Substitutions in a nanobody against a DUF1828 domain

The target is a DUF1828 domain-containing protein from Weeksellaceae: MKNILKPFTSIGEFRLNSLISDYSNIFNLIEDEYDNITNWTTYYVEGQDIILFVENKFIVSIKCKELCIYNNINLIKSSTDIFKTMNLNVQFDEEVYIDDFEIQKVYNVDSLGLQCWTNVNNIIVSIII

The starting nanobody, numbered sequentially along the chain, is: QVQLVESGGGLVQPGGSLRLSCAASGIDIEDASVGWYRQAPGKQRELVARSYSSGRTEYADSVKGRFTISRDNDKSTVYLQMNSLKPEDTAVYYCNIRRYHSPGHVIRRSWGQGTQVTVSS

A model of the two together, with the target as the first chain:
């Protein structure tokens, strides 16, 4: 199964603005705790490289960490410079400390509706729509 | 749901001042990073100022010393005081609120619709 990125729409079979229940008969969904700061609930798709973020039963964001195909290129493990070669604007947003020991950098590619997380060397570790 | 409404924009002469306000509803801004971005015609949207939940602030070099971000958590409102305005500050200014969603690691972003600031003689 390929994780094809369709900007503003989907990654693979998972569609923005669809009901999470549409997937529960097809996939085994593992629910994480509700986050009352963001009002989102995280679902992991067991056996898949997909994380779903849900607000009021609707998928509002989708993340992949190992494979994310756009224009026949896997964005994961690419440098953020890949977007410049596509004439896309990439804007640095923020550094985030994960578990106090890991720093990741967040970039936005607004023309594609992407949030791109990288290691300190600007190598993409995950893509989010 | 989170809604952000900017106000306080307008037309002002060079050297003048404006204070932008951003009223937030559906969110407790105390735990959020809040900020102001701007987009001039034909240009990319750029960060102007940010206030982290820790109290740390950050400013674009082009506005440092002239602009001040502040917040009133009790009123769920973010402010941008803009002094010594220049024609190059002309842009649509957007309020932005950002929250870190730790389960799964994502930044949840909310934007206002923007308020126009025009600096012209």
């Amino acid at each position: 199964m390929k994780n094809i990125l369709k900007p503003f729409t989907s990654i693979g079979e998972f569609r923005l603005n669809s009901l999470i229940s549409d997937y529960s008969n097809i996939f085994n969904l593992i629910e994480d705790e509700y986050d009352n700061i963001t009002n989102w609930t995280t679902y992991y798709v067991e056996g898949q490289d997909i994380i779903l973020f849900v607000e009021n039963k609707f998928i509002v964001s989708i993340k992949c960490k190992e494979l994310c195909i756009y224009n026949n290129i896997n964005l994961i493990k690419s440098s953020t410079d890949i977007f410049k070669t596509m004439n896309l604007n990439v804007q640095f947003d923020e550094e985030v400390y994960i578990d106090d020991f890991e720093i990741q950098k967040v970039y936005n590619v607004d023309s594609l509706g992407l949030q791109c997380w990288t290691n300190v060397n600007n190598i993409i570790v995950s893509i989010i729509i | 749901q989170v809604q952000l409404v900017e106000s306080g924009g307008g037309l002002v002469q060079p050297g003048g001042s404006l204070r932008l306000s951003c009223a937030a509803s559906g969110i407790d801004i105390e735990d959020a990073s809040v900020g102001w971005y701007r987009q001039a015609p034909g240009k990319q949207r750029e960060l102007v100022a940010r206030s982290y939940s820790s109290g740390r602030t950050e400013y674009a070099d082009s506005v440092k010393g002239r602009f001040t971000i502040s917040r009133d958590n009790d009123k769920s409102t973010v402010y941008l005081q803009m002094n010594s305005l220049k024609p190059e500050d002309t842009a649509v200014y957007y309020c932005n609120i950002r929250r870190y969603h730790s389960p799964g690691h994502v930044i949840r972003r909310s934007w206002g619709q923007g308020t126009q600031v025009t600096v012209s003689s």

All structures and binding effects described here come from prediction rather than measurement.

Variant 1. The binder's CDR3 loop takes H to Y at position 105 and I to A at position 107. H105 touches target I98 and W117, and I107 touches target V106 and W117. Predicted binding drops sharply. The variant has no reliable placement on the target. Alanine may leave a hydrophobic patch uncovered, but either substitution could be responsible.

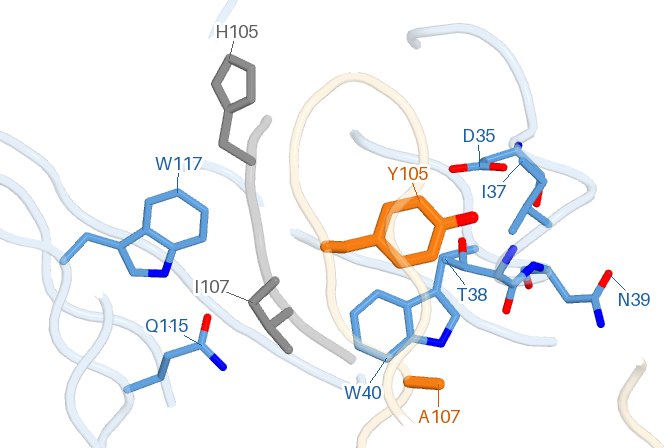
H to Y at 105 and I to A at 107, overlaid on the earlier pose near target W40, Q115 and W117, with old side chains gray, new ones orange and target residues blue. These views use one predicted model apiece and draw its polar contacts as dashes; some don't hold up in repeat predictions, and the text doesn't count them.

Variant 2. Next come G to T at position 104, whose backbone hydrogen-bonds to target K63, and R to K at position 109, which touches target N108 and forms a salt bridge with D110. Modelled binding gets much worse. No dependable pose emerges, and the two effects cannot be separated.

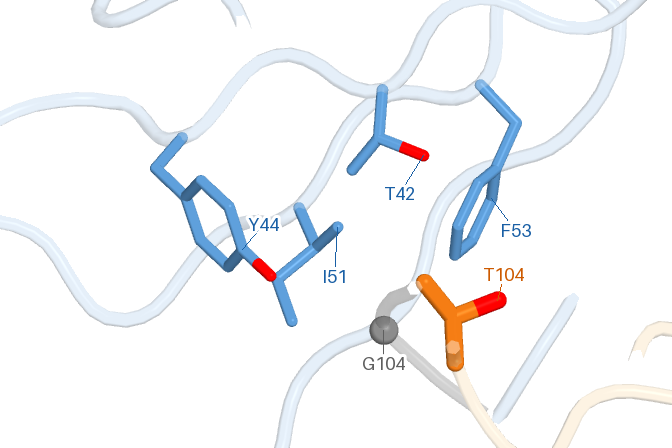
G to T at 104, with target T42, Y44, I51 and F53.

Variant 3. G to K at position 104 alone puts a long, charged side chain where glycine's backbone meets target K63. Predicted affinity turns out far lower. The binding geometry becomes uncertain, so no contacts explain why lysine fares poorly in this sequence.

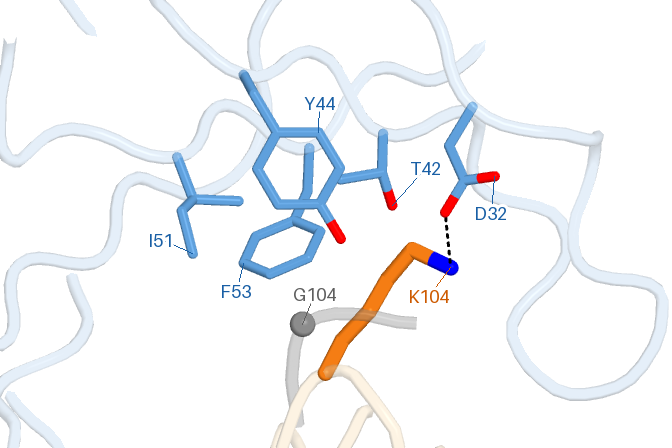
G to K at 104, with target D32, T42, Y44 and F53.

Variant 4. D to V at position 31, in CDR1, replaces a residue with no consistent target contact. The substitution is expected to strengthen the complex, and this becomes the running best. V31 rests against target I37, a hydrophobic neighbor that probably suits valine better than charged aspartate.

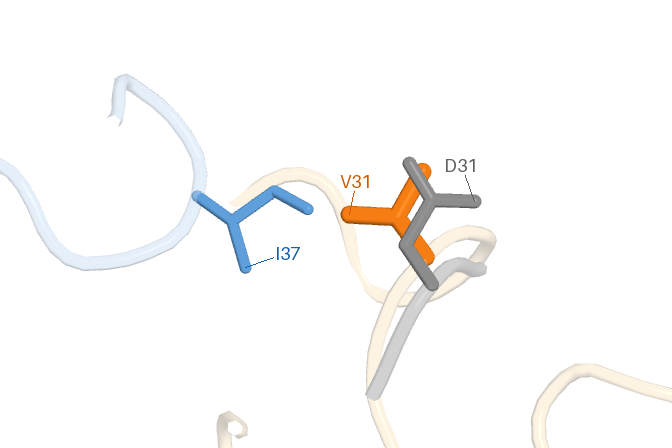
D to V at 31, with target I37.

Variant 5. R to P at position 98, in CDR3, replaces an arginine that forms salt bridges with target D93 and E94. The predicted interface is far weaker than that of the running best. The binder finds no convincing pose. Proline removes the positive charge and restricts the backbone, and either could be costly.

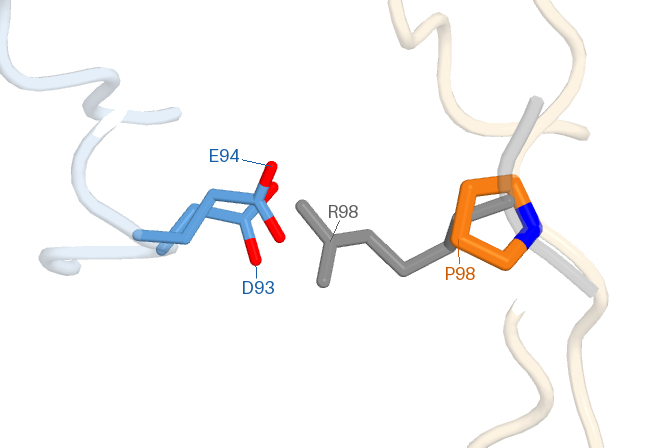
R to P at 98, overlaid on the earlier pose beside target D93 and E94.

Variant 6. This combines R to K at position 98, facing target D93 and E94, with I to F at position 107, which lies against target Q115 and W117. The binder is predicted to bind more tightly, and both substitutions carry forward. K98 keeps both salt bridges. F107 retains the backbone hydrogen bond to Q115 and touches target E94, V96, V106 and W117. Broader coverage of this largely hydrophobic patch plausibly helps, though neither substitution is tested alone.

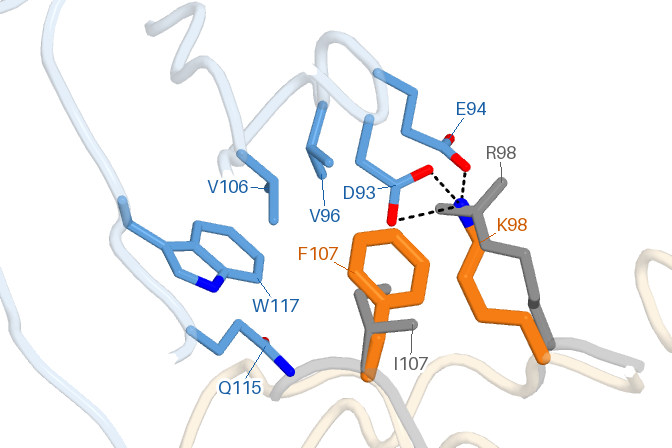
R to K at 98 and I to F at 107, with target D93, E94, V96 and W117.

Variant 7. H to Y at position 101 accompanies P to I at position 103, both in CDR3. H101 hydrogen-bonds to target D35, T38 and T42 and touches W40 and F53; P103 touches target D32 and bonds to T42 through its backbone. Predicted binding falls. Y101 keeps the packing but only the T42 hydrogen bond, while I103 makes no lasting contact. These losses may outweigh new hydrogen bonds from binder R99 to target N39 and binder H105 to target W117.

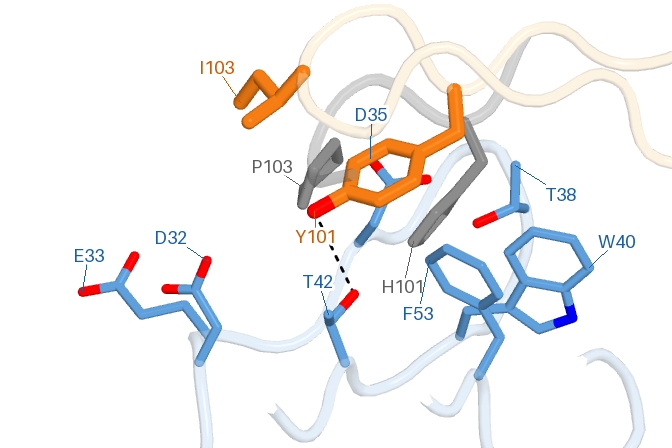
H to Y at 101 and P to I at 103, with target D32, D35, T38 and T42.

Variant 8. The substitutions are R to F at position 108 and R to T at position 109. R108 lies on target W40, bonds to the T38 backbone and pairs with E55; R109 pairs with target D110. Modelled binding gets much worse. No trustworthy pose remains, possibly because neither replacement can form a salt bridge.

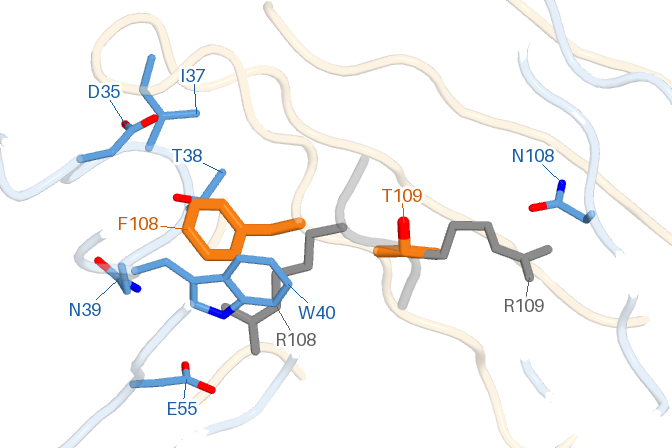
R to F at 108 and R to T at 109, overlaid on the earlier pose near target W40, E55 and N108.

Variant 9. H to V at position 101 and P to Y at position 103 replace the residues bonded to target D35, T38 and T42. Predicted affinity comes out far lower. V101 touches target D35, T38 and W40 without hydrogen bonding, and Y103 touches target E33. Binder R50 also loses its bond to the target's D93 backbone. The depleted polar network is a likely cause.

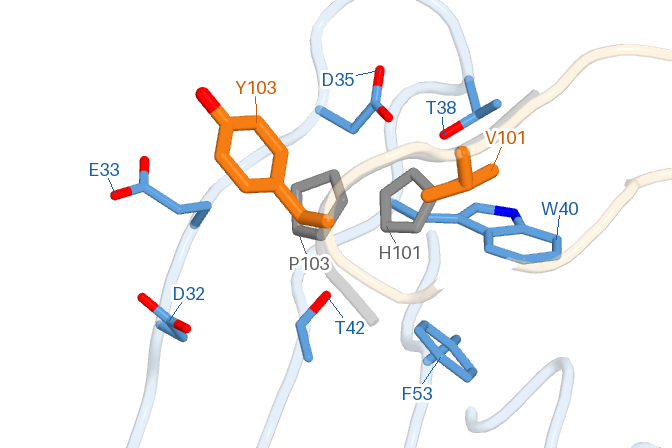
H to V at 101 and P to Y at 103, with target E33, D35, T38 and W40.

Variant 10. R to Y at position 99, in CDR3, replaces a residue that touches target I37 and T38 and hydrogen-bonds to the I37 backbone. The complex is expected to be about as strong, so the running best stays. Y99 keeps the packing and bonds to target D35 instead, perhaps an even trade.

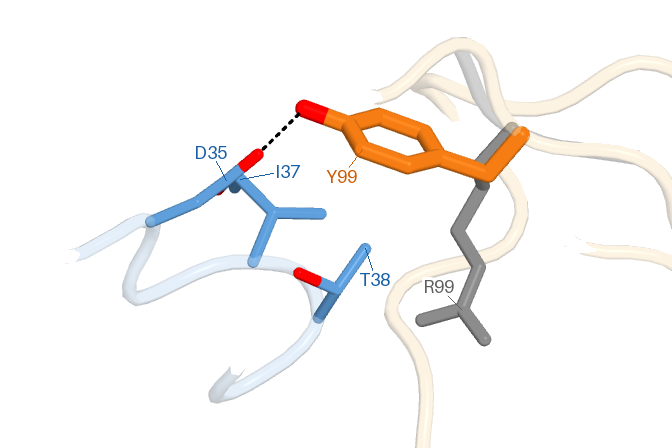
R to Y at 99, with target D35, I37 and T38.

Variant 11. R to E at position 109 reverses the charge facing target N108 and D110. The predicted interface is much poorer than that of the running best. The pose becomes unreliable, probably because repulsion from D110 replaces a salt bridge.

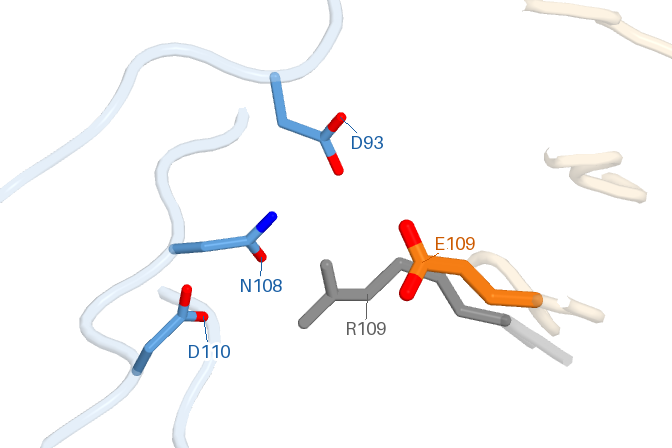
R to E at 109, with target D93, N108 and D110.

Variant 12. K to R at position 98, opposite target D93 and E94, joins V to Y at position 106, which sits against target W40, F53 and I128. The binder is predicted to bind far less tightly. No credible pose results. Earlier designs accommodate R98, so crowding by tyrosine is the likelier explanation, though it is not isolated.

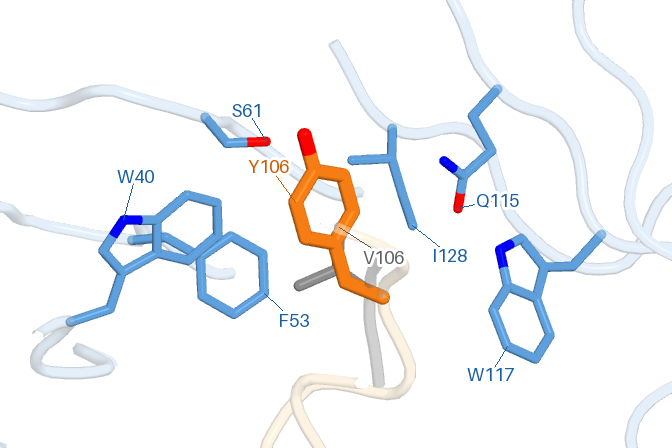
V to Y at 106, with target W40, F53, W117 and I128.

Variant 13. R to Q at position 99, beside target I37 and T38, comes with H to Q at position 101, which bonds to target D35, T38 and T42. Predicted binding rises, and the pair enters the running best. Q99 preserves arginine's contacts. Q101 keeps the T38 and T42 hydrogen bonds but loses the D35 bond and F53 contact, and binder P103 loosens from target D32 and T42. The contacts do not explain the gain.

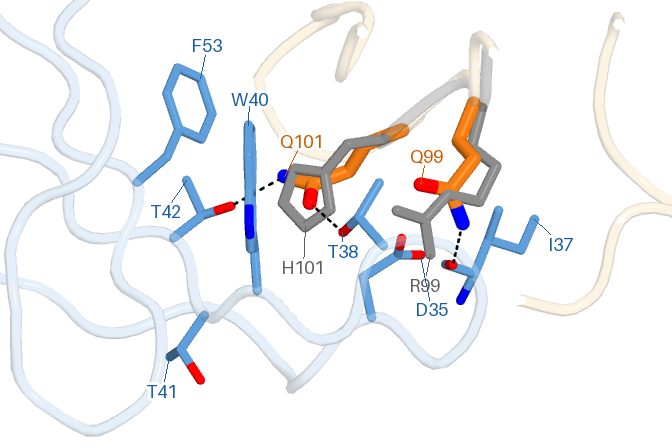
R to Q at 99 and H to Q at 101, with target D35, I37, T38 and T42.

Variant 14. G to K at position 104, where the backbone bonds to target K63, returns in the updated sequence. Modelled binding stays about where it was, and glycine is retained. K104 keeps that bond, pairs with target D32 and touches T42, Y44 and F53, while binder Q101 loses contact with target W40. The contrast with variant 3 suggests that tolerance here depends on the rest of the binder.

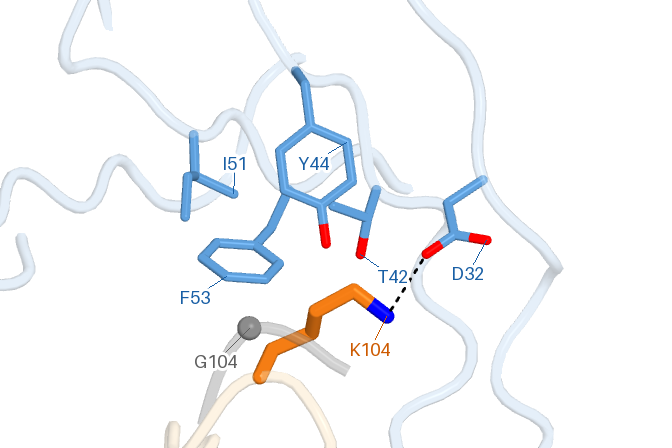
G to K at 104, with target D32, T42, Y44 and F53.

Variant 15. Q to W at position 99 replaces the glutamine bonded to the target's I37 backbone. Predicted affinity turns out much lower. W99 still touches target I37 and T38 but, unlike tyrosine, makes no substitute hydrogen bond. Binder R50 and R109 lose hydrogen bonds to target D93 and N108, although binder P103 regains its bond to target T42. The bulky ring may shift the binder's seating.

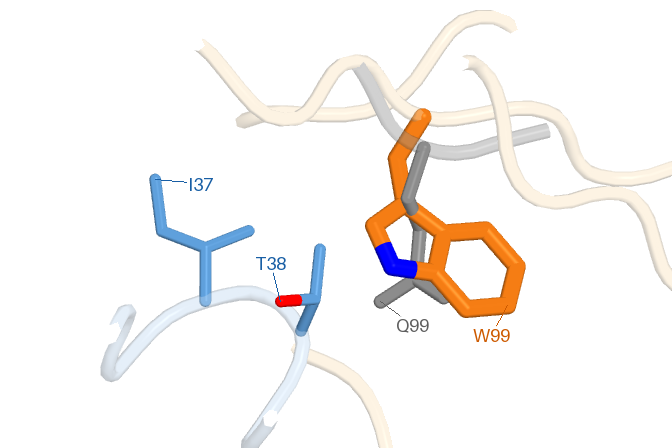
Q to W at 99, with target I37 and T38.

Variant 16. P to G at position 103, which only grazes the target, accompanies V to P at position 106, nestled against target W40, F53 and I128. The pair is expected to weaken the complex greatly. No well-defined pose survives. Moving the proline could reshape CDR3 and disturb its hydrophobic packing.

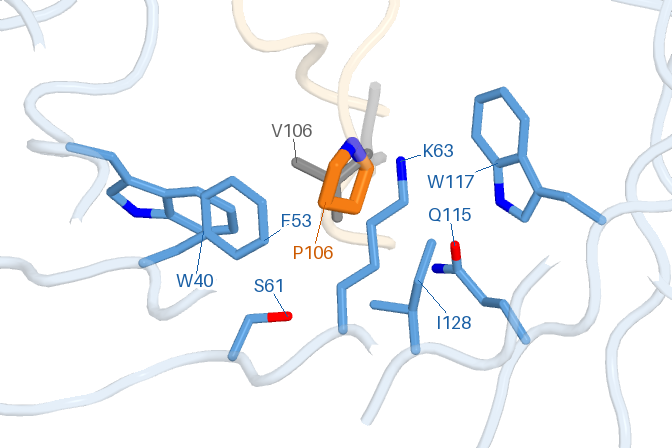
V to P at 106, with target W40, F53 and I128.

The best design overall is variant 13, predicted to bind far better than the start. It carries V31, K98, Q99, Q101 and F107: QVQLVESGGGLVQPGGSLRLSCAASGIDIEVASVGWYRQAPGKQRELVARSYSSGRTEYADSVKGRFTISRDNDKSTVYLQMNSLKPEDTAVYYCNIKQYQSPGHVFRRSWGQGTQVTVSS

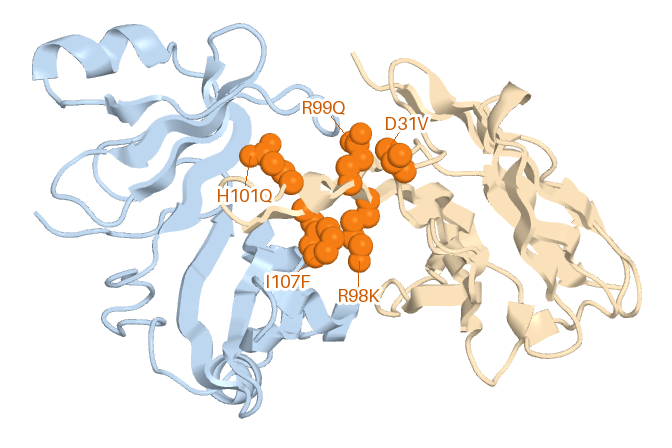
The final complex, with the target pale blue, the binder pale orange and side chains that differ from the start as orange spheres.

For this target, the predictions favor a CDR3 with a hydrophobic center flanked by positive charges. Binder Y100, H105 and F107 cover the patch around target W117, while compact binder V106 fits against target W40, F53 and I128. Basic side chains at binder positions 98, 108 and 109 meet target D93 and E94, E55, and D110, respectively, supported by R50 in CDR2 and R45 in the framework.

Positions 99 and 101 appear to suit hydrogen-bonding side chains, with the glutamine pair faring best against target I37, T38 and T42. Valine is favored over aspartate at 31, although its I37 contact is not evident in the final model.

The predictions argue against proline at 98, tryptophan at 99 and glutamate at 109. Replacing binder V106 or P103 also looks risky, though that evidence comes only from paired substitutions. Glycine remains the safer choice at 104, where lysine is at best neutral.